How does a protein grip a helical surface where greasy side chains lie among charged ones? It has to cover the hydrocarbon without stranding polar groups away from water. That is the problem posed by our target, an RNA polymerase sigma-70 region 2 domain-containing protein from Telmatocola sphagniphila.

Here is the target: MLIPMTVPVSIPVLSLEARQQAFVTILPLLETKARFALRDLASPHDREDAVAEVVALAWEHFRQSRPLPASRFIQQIPLFIATVRQRLSSCPV

And here is our starting nanobody: QVQLVESGGGLVQAGDSLTLSCAASGRTFFLSSRGWFRQHPGKEREFVASILWIIGLTYYADSVKGRFTISRDDVKNMVYLQMNSLKPEDTAVYYCAASPSFRELLSPGNADYWGQGTQVTVSS

Every structure and binding change we discuss is computed rather than measured. Numbering is sequential along each chain, and edits are always in the binder's loops, CDR1 to CDR3. Each variant is made from the running best and compared with it.

## Variant 1: CDR1 and CDR2

Introducing F29L/F30G/I55V keeps predicted affinity about the same. Binder L29 trades target A52 for D49, and G30 replaces packing on target E48 with a backbone hydrogen bond to D49. The new valine still meets target F23 and W59, apparently doing the isoleucine's job. We keep the starting design.

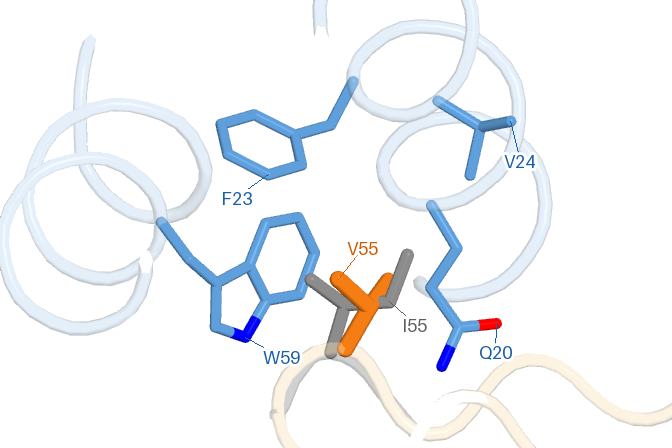
I55V beside target Q20, F23 and W59, with the old side chain gray, the new one orange and the target blue. Throughout, dashed lines are the polar contacts of just the one model drawn; only those that persist from model to model count as bonds in the text.

## Variant 2: Three neighbours in CDR2

Here we examine I55R/G56F/L57G, and predicted binding is greatly diminished. No reliable pose emerges. Binder I55 originally lies against target F23 and W59, so a charge beside those rings is a plausible cost, though we cannot separate the three edits.

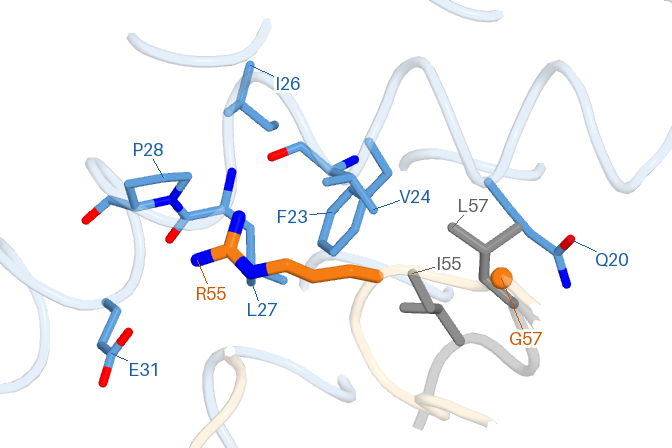
I55R and L57G, laid onto the earlier pose, near target Q20, F23, V24 and L27.

## Variant 3: An edit in each loop

Bearing F29R/I54Y/P100Q, the binder is predicted to bind about as strongly. Its R29 forms a salt bridge with target E53, while Q100 finds no steady partner. Binder Y54 keeps target A52 and A56 but loses V55 and W59. Gains and losses may cancel, and we keep none of these edits.

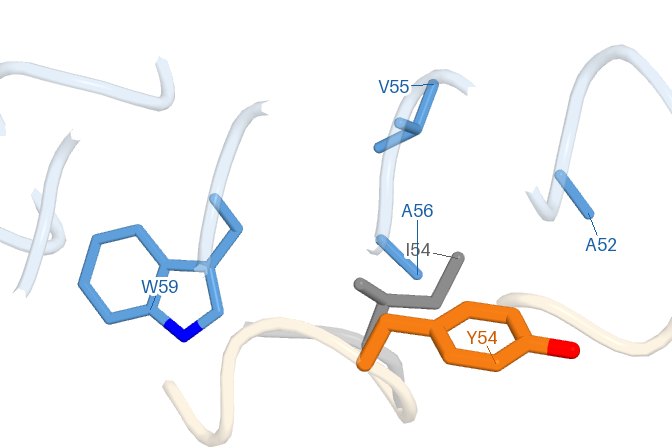
I54Y beside target A52, V55, A56 and W59.

## Variant 4: Positions 27 and 55

Introducing R27N/I55M lowers predicted affinity. Binder R27's salt bridges to target D46 and D49 give way to a hydrogen bond with D49. Methionine keeps the isoleucine's contacts and adds target L27. Either the lost charge or methionine's flexibility could be responsible.

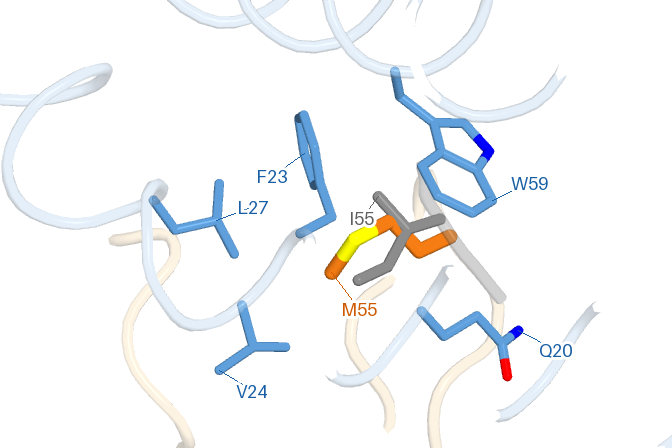
I55M beside target F23, L27 and W59.

## Variant 5: Two leucines and an arginine

Next comes F29L/I54R/I55L, and modelled binding falls sharply, leaving no trustworthy pose. I suspect the arginine, since binder I54 normally covers a nonpolar patch of target A52, V55, A56 and W59, but the leucines may contribute.

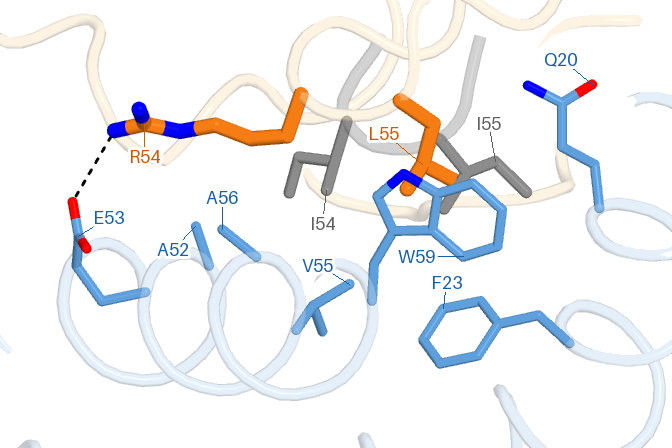
I54R and I55L with target F23, A52, V55, A56 and W59.

## Variant 6: Tyrosine and valine

Bearing F29Y/I55V, the binder has essentially unchanged predicted strength. Its Y29 adds a hydrogen bond to target E53, which may merely replace one with water. Valine again preserves the contacts with target F23 and W59. The running best stands.

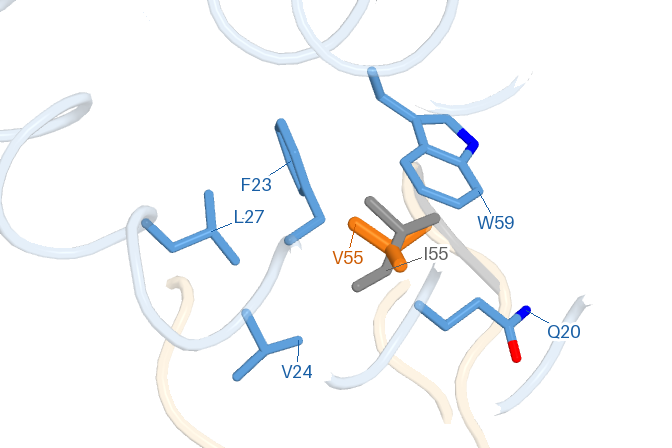
I55V among target Q20, F23, L27 and W59.

## Variant 7: Positions 29, 30 and 57

Introducing F29Y/F30I/L57I lowers computed affinity. Binder I57 gains target V24, but Y29 loses target A52 and E53, and I30 only grazes target E48 and D49. Binder R27 also loses its bridge to target D46, so a loosened CDR1 may outweigh the gain.

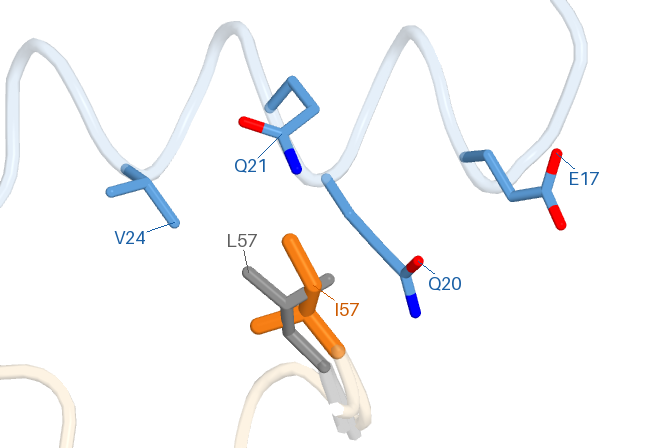
L57I beside target Q20, Q21 and V24.

## Variant 8: Replacing glycine and proline

Here we try G56K/P100V, and predicted binding is largely unaffected. Binder position 56 loses its backbone hydrogen bond to target Q20, while binder F102 gains one to target E31, perhaps in compensation. Both new residues only brush the target, and neither is kept.

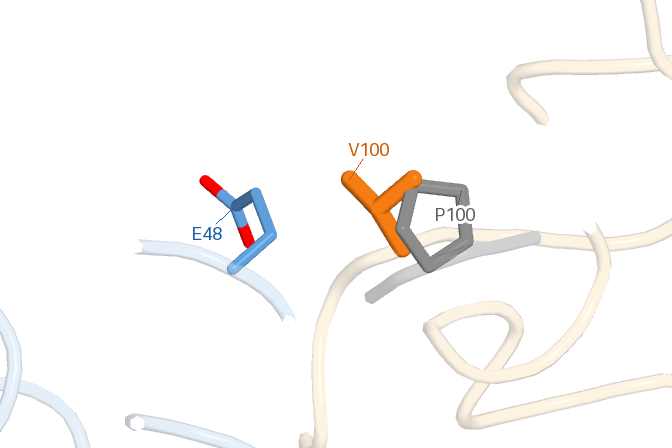
P100V near target E48.

## Variant 9: Two hydroxyls

Bearing I55S/L57Y, the binder is expected to bind far less strongly, and it cannot be placed with confidence. Serine is probably too small and polar to cover target F23 and W59, though tyrosine might also crowd target Q20 and Q21.

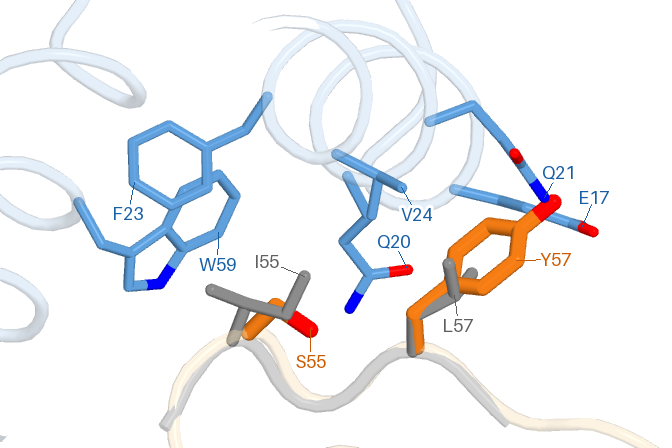
I55S and L57Y, laid onto the earlier pose, near target Q20, Q21, F23 and W59.

## Variant 10: A pair in CDR3

Introducing E104L/L105K raises predicted affinity. Neither position holds a steady target contact before or after, so contacts do not explain it. The binder does become more positive, which might suit this acidic site. We carry both edits into a new running best.

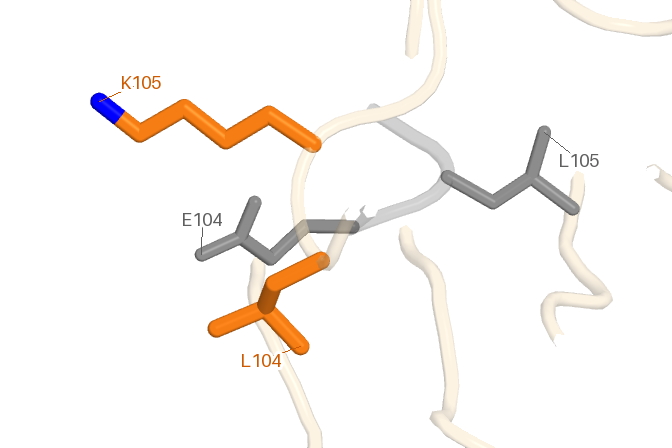
E104L and L105K, with no target residue close enough to draw.

## Variant 11: Two arginines and an alanine

Now we examine S32R/L57A/P100R, and modelled binding is diminished. Both arginines pair with target D49, but the pose shifts and binder R27 loses target H45, D46 and D49. Alanine also gives up leucine's packing on target Q20 and Q21. The new salt bridges seem to displace existing ones.

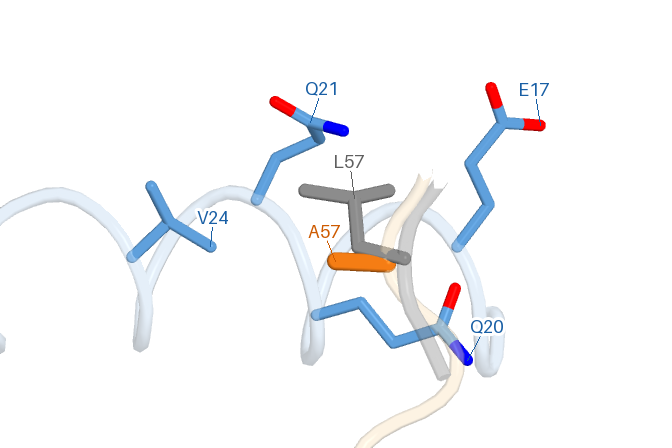
L57A beside target Q20, Q21 and V24.

## Variant 12: Within CDR1

Bearing F29I/F30G/R34M, the binder is predicted to bind much more weakly. Its I29 keeps target D49 but loses A52 and E53, and G30 gives up target E48. Removing both rings may cost too much packing. Binder position 34 has no steady target contact either way, so any effect there is presumably indirect.

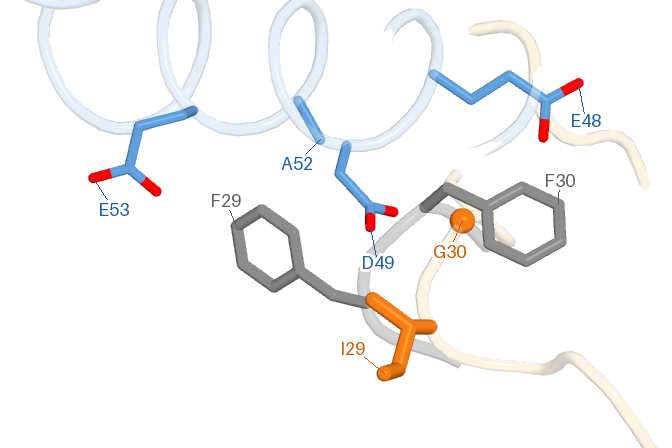
F29I and F30G beside target E48, D49, A52 and E53.

## Variant 13: Branched side chains

Introducing F29I/L57V leaves predicted affinity about level, and the running best stays. Binder V57 trades target Q21 for V24. Binder I29 again holds only target D49, suggesting that this edit alone does not explain the previous drop.

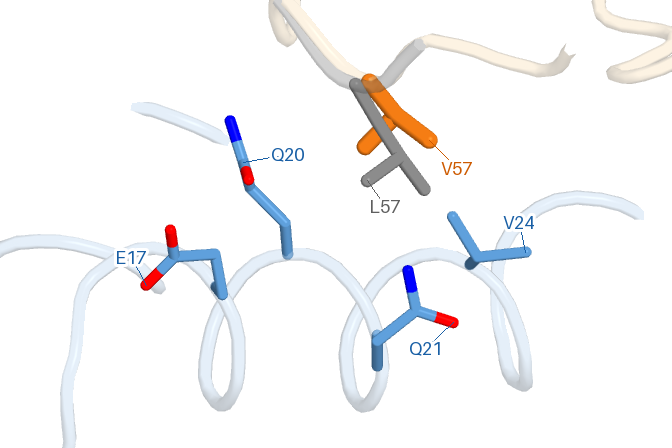
L57V beside target Q20, Q21 and V24.

## Variant 14: Positions 30, 52 and 57

Here we test F30G/L52I/L57A, and predicted binding is enhanced. Binder G30 makes a backbone hydrogen bond to target D49, I52 settles against target L27 where leucine only grazes it, and A57 makes just light contact. Isoleucine's branching may fit better, but no variant isolates it. All three edits join the running best.

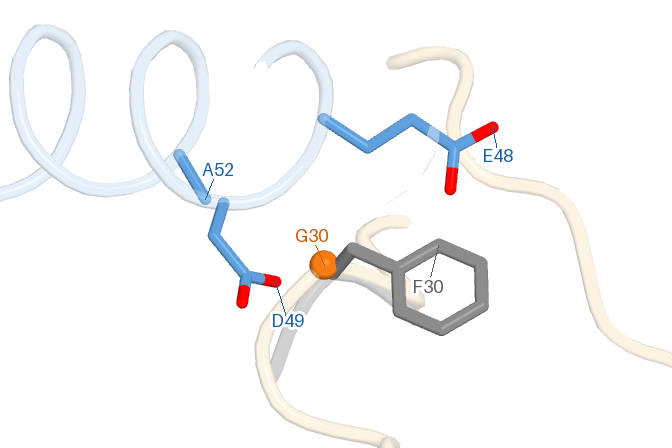
F30G beside target E48, D49 and A52.

## Variant 15: CDR2 and CDR3

Bearing I54N/G56D/Y113V, the binder has far lower predicted affinity. Its N54 merely skims the patch that isoleucine covers, and its G30 loses the bond to target D49. Binder D56 makes a backbone bond to target Q20, while V113 loses a faint contact with target H45. A polar amide facing hydrocarbon is a likely cost.

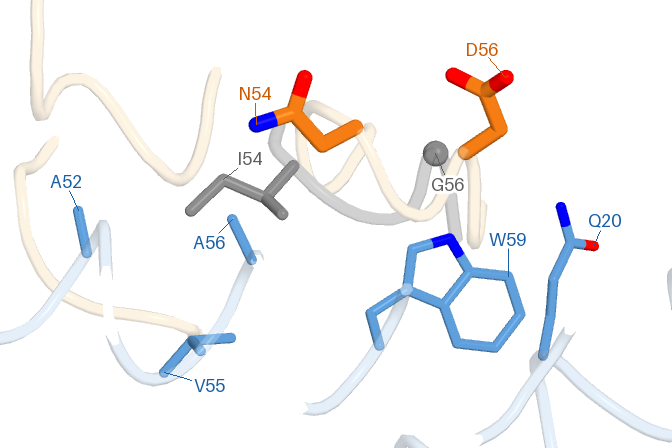
I54N and G56D with target Q20, A52, V55, A56 and W59.

## Variant 16: Along CDR3

Introducing S101H/N110D/Y113K raises predicted affinity. Binder H101 packs and hydrogen-bonds with target E31, which serine scarcely reaches, while binder D110 and K113 have no steady partners. Binder F29 gains target H45 and E48, and binder R27 loses its salt bridges. Histidine's longer reach plausibly helps, though the edits come together. We keep all three.

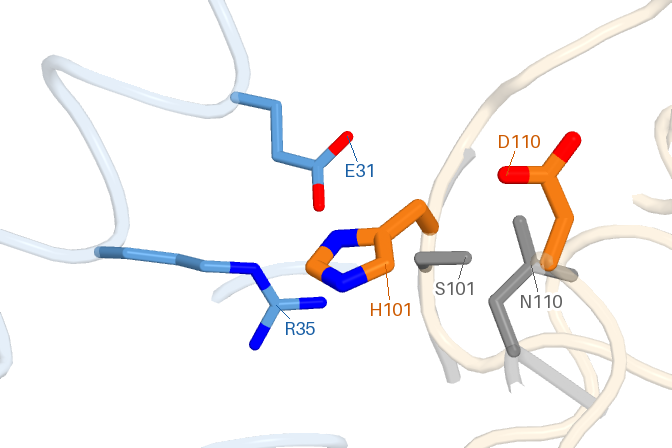
S101H and N110D with target E31 and R35.

## What the target asks for

The overall best carries F30G/L52I/L57A/S101H/E104L/L105K/N110D/Y113K. Its interface is confidently modelled, and it is predicted to bind far better than the start.

Here is its sequence: QVQLVESGGGLVQAGDSLTLSCAASGRTFGLSSRGWFRQHPGKEREFVASIIWIIGATYYADSVKGRFTISRDDVKNMVYLQMNSLKPEDTAVYYCAASPHFRLKLSPGDADKWGQGTQVTVSS

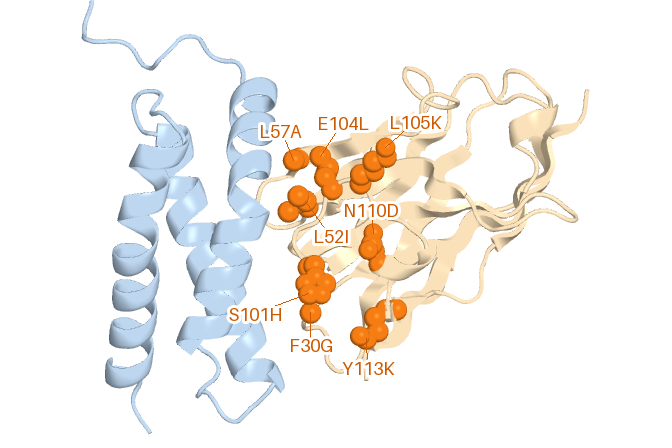
The final complex, with the target pale blue, the binder pale orange and side chains that differ from the start as orange spheres.

The predictions favor a hydrophobic centre: binder I52 on target L27, I54 on target A52, V55 and A56, I55 on target F23 and W59, and F102 on target L27, V51 and V55. Tyrosine at binder position 54 and valine at 55 appear tolerated.

Around that centre they favor hydrogen bonds, from the backbone of binder I55 and G56 to target Q20, from H101 and the F102 backbone to target E31, and from the P100 backbone to target R35. Binder F29 covers target P44, H45 and E48, and binder L104 reaches target V24, while binder positions 30 and 57 can be small.

They argue against charged or small polar residues at binder positions 54 and 55, and against crowding arginines around target D49, although each warning rests on combined edits. The favored binder keeps its centre nonpolar and meets the target's polar groups at the rim.